An isoleucine at the end of a helix, just before a glycine begins a loop, is the landmark of this site on the target, a phosphorylated carbohydrates phosphatase from Acidobacteriota. Its side chain offers nonpolar surface, while the backbone at a helix end can offer hydrogen-bond partners.

Target sequence: MALAAVIFDFDGVLADSEPVHLQVFQTVLDSIGITFTAEEYYAKYLGYSDRDAFVQVLKDRGLTIEDASLEALLETKQALFPQAIGDHALYPGAAECIARVAAHVPVAIASGALRHEIELILARSGLDGRFPVIVAAGETPRSKPAPDPYARAFALLDASGALRAGAAPTDVVAIEDSEWGLQSARGAGLRTLAVLTSYGKDSLPSADAWVPSIAAVTIAELEGLVDARSIRA

Starting minibinder, 81 residues: SNGLSERERRILYKSAKIYMKYLVKLIKEALEEGDDETAETYVDTLERIVNTHNDKKMEKKLKKLQKEYYKLYRRNKRRRQ

Here is the predicted structure of the unmutated complex.
């Protein structure tokens, strides 16, 4: 069996958390007199960290922000997130996909989300302990699209003894929803599978294959991406 | 307001108050520089925050800054004509 592991992105792949992030952004920004729309969030700010998003939203409105105010907004967002995320944060089919894949190979997460947010959603979904490796925001020198998060996840899987002997990055599939995440995984030498949650196929040229949703991911599809017949030099 | 707990409102007000104090500083700086357009943006933002939280103390400060803003606006409008 050639498939050695699967590394999942979190937001937009496993967790339907972007609407919750939007809701909390809207609540915080409204409290400081700023109307923030879903349209502009998805069109302009989706790839930003929380910090960069607050700064850029204010900048786009002719406003600046000092460090003390920014830290207070970030703390407020973090304090509101647990209530806003609720108990149903996973995409339909995500838990089933994780269970199916984990029965065959080790699984990991490589995400731009904060570790606490990932762990909260996993715990509330009954999935705490299911991921031997999680690489979260701030845990590597560079974030996506740099290869660092996926390279780190692979290295930790390898060091843990979870990977079969002789496993290479090309035996691992990353599942992503964004071009910058796909570039990160490809840069780490992984095969890439895109879910079309956030962007259309034409916006995702770094994917080796595409599926409409996490529910549509099969073991056969994943194995096909690392199979000798699918490998390209 | 809708769906927000009392705890959530307190948290939101705490961070909003820090930002309002910063906006007051920025308004004063823009007024000193004669930059009525920048001052307008900050004044409008501060007014929305004050109204959102019903901050009566900041409302008094805002009214004083608004008077200064309107004086500058009229002066600059005359010069631009």

Nobody has made or assayed these binders, so every structure and binding effect is a computed prediction. Each step mutates the parent sequence, meaning the best design so far.

## Step 1: A16E and R48N

A16E adds an acid to the binder's first helix, and R48N removes a positive charge from its second. The starting design has no reliable placement on the target, so neither old residue has assignable contacts. Predicted binding is reduced, and both mutations are dropped. The variant cannot be placed either, leaving no contacts to explain the loss.

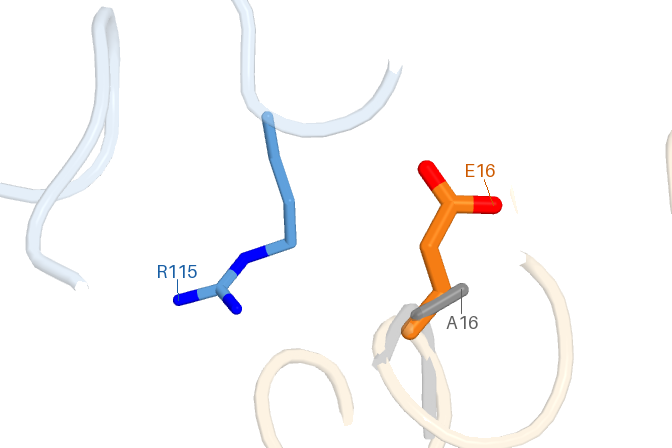
A16E near target R115, with the parent overlaid on the variant's pose; close-ups show the old side chain gray, the new one orange and target residues blue. Throughout, dashed lines are the polar contacts of just the one model drawn; a bond that most other predictions lack is treated as absent in the text.

## Step 2: T45Q and T52V

Two threonines in the binder's second helix, also without assignable contacts, become glutamine and valine. Predicted binding is greatly improved, making this the parent sequence. Q45 hydrogen-bonds to the backbone of target I32 and G33 and leans on target L63, while V52 rests against target S31. Glutamine's longer reach and valine's nonpolar surface may both help, but this step cannot divide the credit.

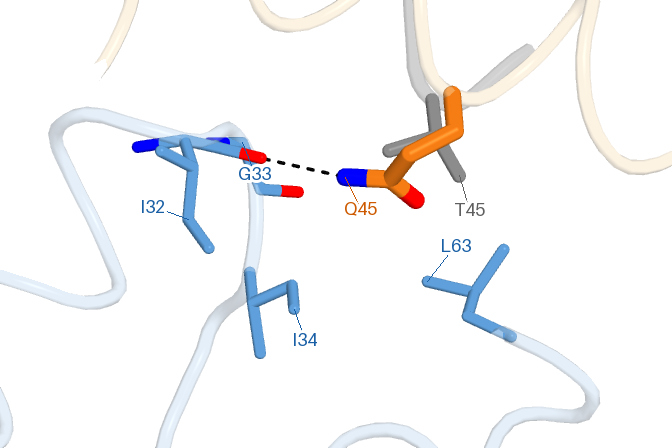
T45Q with target I32, G33, I34 and L63.

## Step 3: L12Y and S15M

Both mutations enlarge side chains on the first helix. Binder L12 nestles among target T27, V28, S31, T76 and L80, while binder S15 meets target A72 and L73 and hydrogen-bonds to target T76. The pair reduces predicted binding and is discarded. The binder relocates, with Y12 against target L156 and A159 and M15 grazing target P132. The original site may lack room for the added bulk.

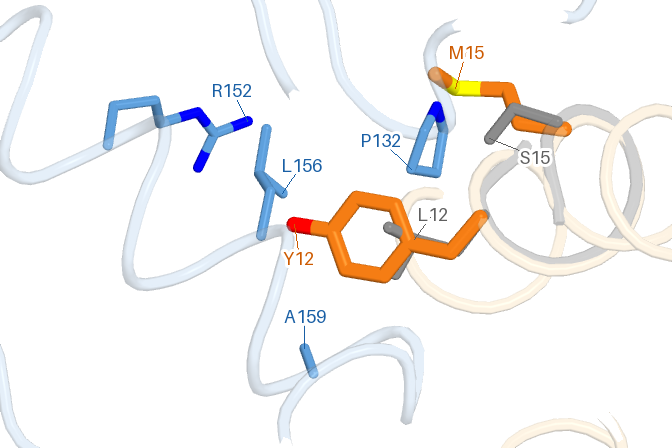
L12Y and S15M with target P132, R152, L156 and A159, the parent overlaid on the variant's pose.

## Step 4: S1D and E6D

Aspartate replaces binder S1, in the opening loop, and E6, in the first helix. Neither old residue touches the target consistently. Predicted binding is reduced, so the parent sequence stays. The aspartates find no lasting partners either, and the contacts do not explain the result.

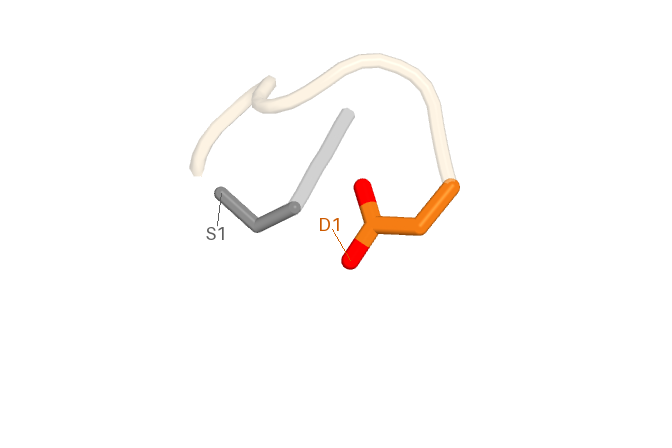
S1D, with the parent overlaid on the variant's pose and no target residue close enough to draw.

## Step 5: L12N

Binder L12, which bridges the target helices carrying V28 and T76, becomes asparagine. Predicted binding is sharply reduced, and leucine stays. The variant has no dependable placement. A shorter, polar amide probably cannot replace leucine in a largely nonpolar patch, where it would shed water without finding good hydrogen bonds.

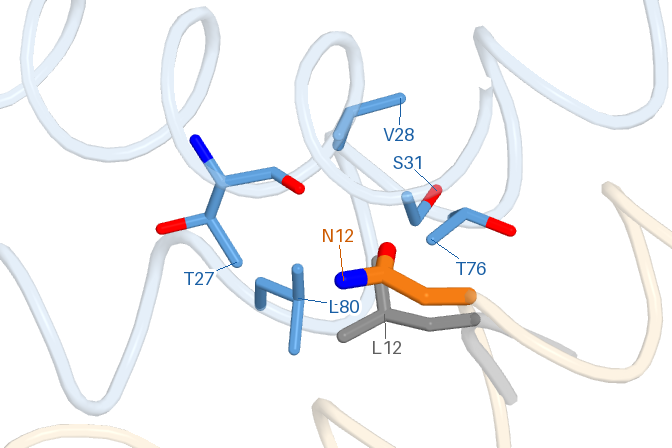
L12N overlaid on the parent's pose, with target T27, V28, S31, T76 and L80.

## Step 6: L26Q

Farther along the first helix, glutamine replaces binder L26, which only brushes target T64. This reduces predicted binding and is not kept. The binder sits differently, and Q26 has no regular target partner. The leucine may help hold the binder's own helices together, though its faint target contact cannot establish that.

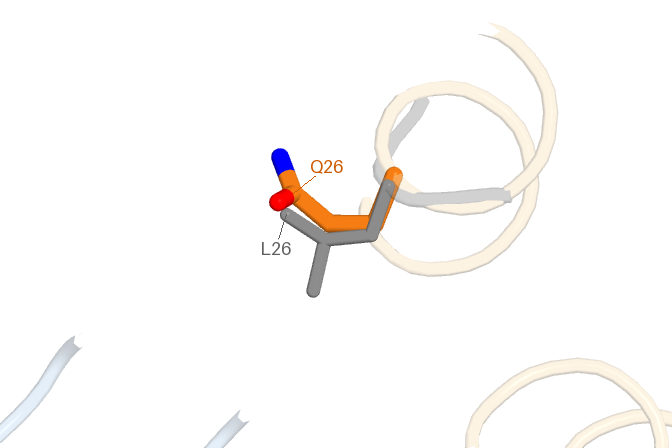
L26Q, with the parent overlaid on the variant's pose and no target residue in drawing range.

## Step 7: T41N

Binder T41, in the second helix, lightly touches target G62 and L63. With asparagine there, predicted binding is greatly reduced, so threonine remains. The variant can no longer be placed with confidence. So small a contact hardly explains so large a loss; the fit beside this target loop may be sensitive to side-chain shape.

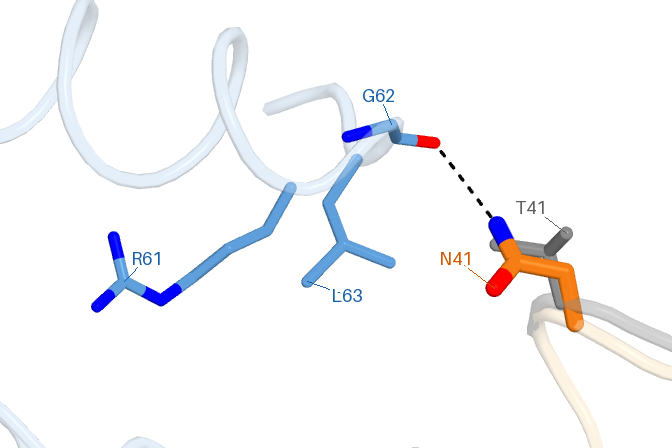
T41N with target R61, G62 and L63.

## Step 8: S15A

This mutation removes the hydroxyl from binder S15, which lies against target A72 and L73 and hydrogen-bonds to target T76. Predicted binding is improved, and S15A joins the parent sequence. A15 keeps only the contact with A72, while binder I18 gains one with target A68. Alanine favors helices and is easier to bury than serine, which may outweigh the lost hydrogen bond.

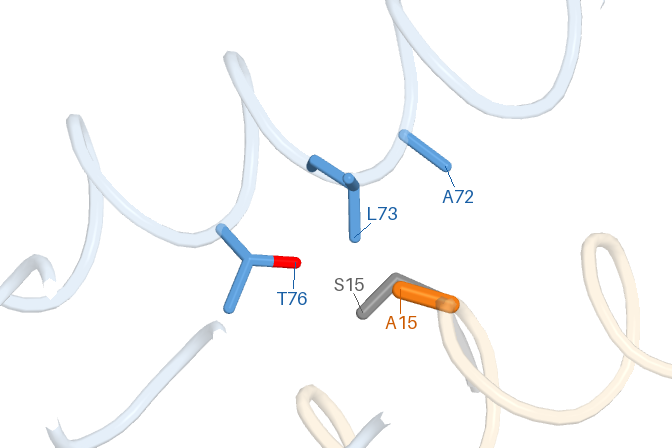
S15A with target A72, L73 and T76.

## Step 9: K28E

The charge is reversed at binder K28, a first-helix residue with no persistent target contact. Predicted binding is strongly reduced, and lysine is retained. E28 has no such contact either, so the interface offers no direct explanation. Altered electrostatics, within the binder or at longer range, is one possibility.

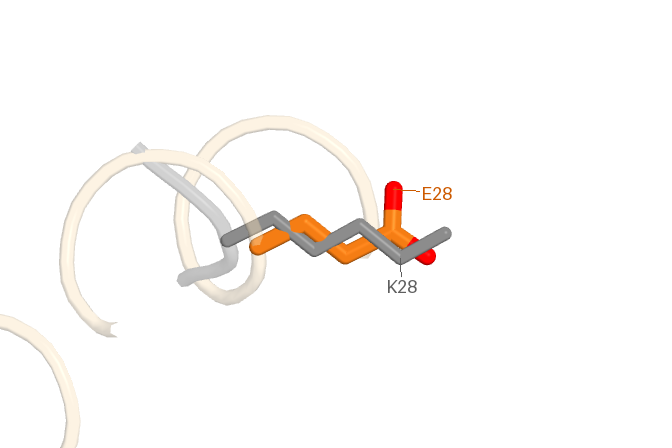
K28E, with no target residue near enough to show.

## Step 10: A16S

Binder A16, which skims target S31 and I32, gains a hydroxyl. Predicted binding is essentially unchanged, and the parent sequence keeps alanine. The modelled pose differs, however, with S16 just reaching target S160. A similar outcome in another pose does not show that serine suits the original site.

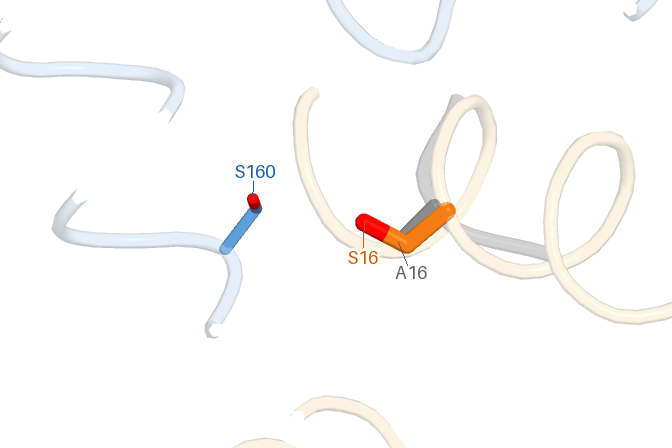
A16S with target S160, the parent overlaid on the variant's pose.

## Step 11: A16I and I49R

Binder A16, at the fringe of target S31 and I32, becomes isoleucine, while binder I49, which presses against I32, becomes arginine. Together they reduce predicted binding severely, and neither is kept. No reliable pose emerges. Crowding at position 16, a charge beside the target's nonpolar I32, or both could be responsible.

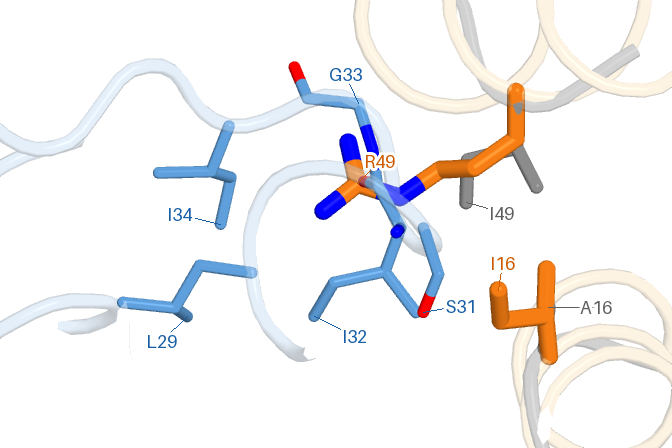
A16I and I49R overlaid on the parent's pose, with target L29, S31, I32, G33 and I34.

## Step 12: K28E and Q45G

K28E, at a position without lasting target contacts, is now paired with Q45G. Binder Q45 hydrogen-bonds to the backbone of target I32 and G33 and touches target L63. Predicted binding is greatly reduced, and the parent sequence stands. Neither new residue engages the target, although binder R48 gains a hydrogen bond to the backbone of target G33. Losing glutamine is plausibly costly, but K28E alone already causes a large loss, so the effect of Q45G is unresolved.

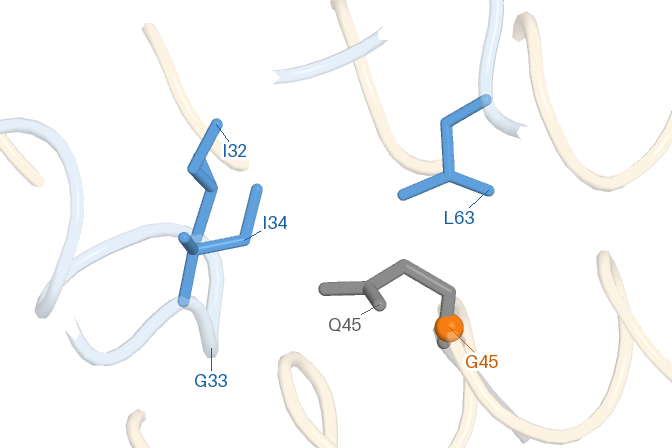
Q45G with target I32, G33, I34 and L63.

## Step 13: T38K

Lysine replaces binder T38, a second-helix residue with no consistent target partner. The result is improved predicted binding, and T38K is carried forward. K38 also lacks a regular partner, so contacts do not account for the gain. Lysine may suit the helix better than branched threonine, or its positive charge may help at a distance.

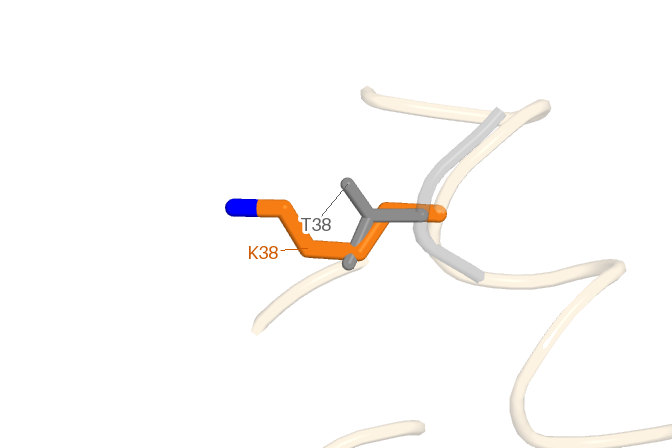
T38K, with no target residue close enough to draw.

## Step 14: V52S

Binder V52, resting against target S31, becomes the smaller, polar serine. Predicted binding is reduced, so valine stays. S52 forms a hydrogen bond to the backbone of target D30, but this apparently fails to repay the lost packing. A preference for nonpolar surface here also fits step 2, where valine replaces threonine.

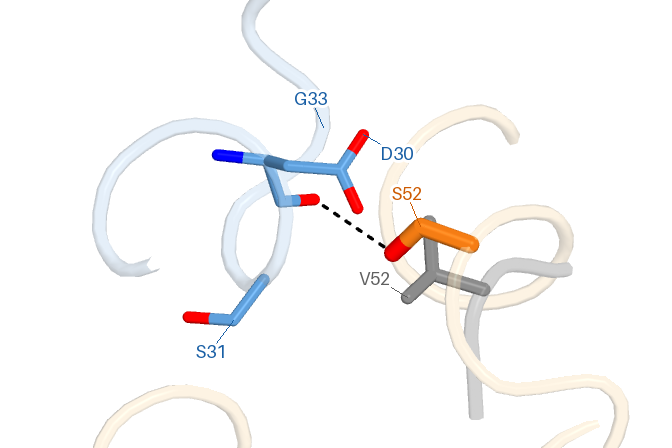
V52S with target D30, S31 and G33.

## Step 15: I18F and I49Y

Aromatic residues replace binder I18, which lies against target A68 and S69, and binder I49, which meets target I32. Predicted binding is reduced by a wide margin, and both mutations are dropped. The variant has no trustworthy placement. The rings may be too bulky for these close contacts, though neither mutation is tested alone.

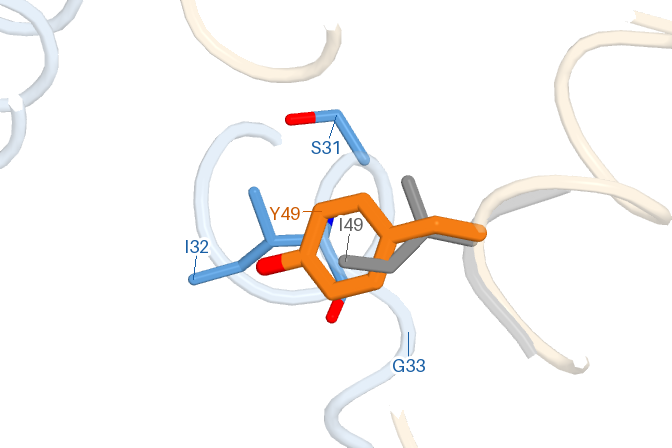
I49Y overlaid on the parent's pose, with target S31, I32 and G33.

## The resulting design

The best design carries S15A, T38K, T45Q and T52V. Its predicted binding is greatly improved over the start, and its interface is modelled with confidence.

Final sequence: SNGLSERERRILYKAAKIYMKYLVKLIKEALEEGDDEKAETYVDQLERIVNVHNDKKMEKKLKKLQKEYYKLYRRNKRRRQ

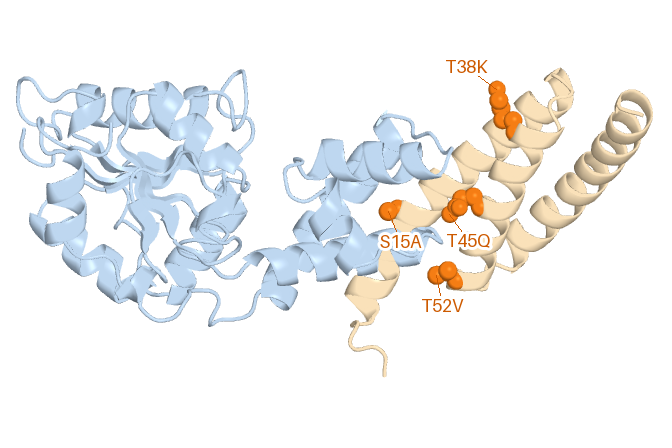
The final complex, with the target pale blue, the binder pale orange and side chains that differ from the start as orange spheres.

## What this target wants

The predictions favor two binder helices that combine snug nonpolar packing with hydrogen bonds to the target's backbone. On the first, they favor leucine at 12 between the target helices, a small alanine at 15 against target A72, and isoleucine at 18 beside target A68 and S69. Binder Y19 touches target I32, L58, I65 and S69 and hydrogen-bonds to the backbone of target T64, while binder Y22 lies along the target loop from T64 to E66.

On the second helix, the favored design surrounds the helix end at target I32, with glutamine at 45 reaching the backbone, isoleucine at 49 meeting the side chain, and valine at 52 covering target S31. Binder Y42 rests on target L63, and binder H53 hydrogen-bonds to the backbone of target S31. These two, like Y19 and Y22, are never varied, so their roles come from the modelled structure alone.

The predictions disfavor polar replacements for binder L12, L26 and V52, asparagine at 41, and glutamate at 28, whereas lysine is favored at 28 and 38 despite lacking direct contacts. Larger side chains at 12, 15, 16, 18 and 49 also look risky, though that evidence comes only from paired mutations.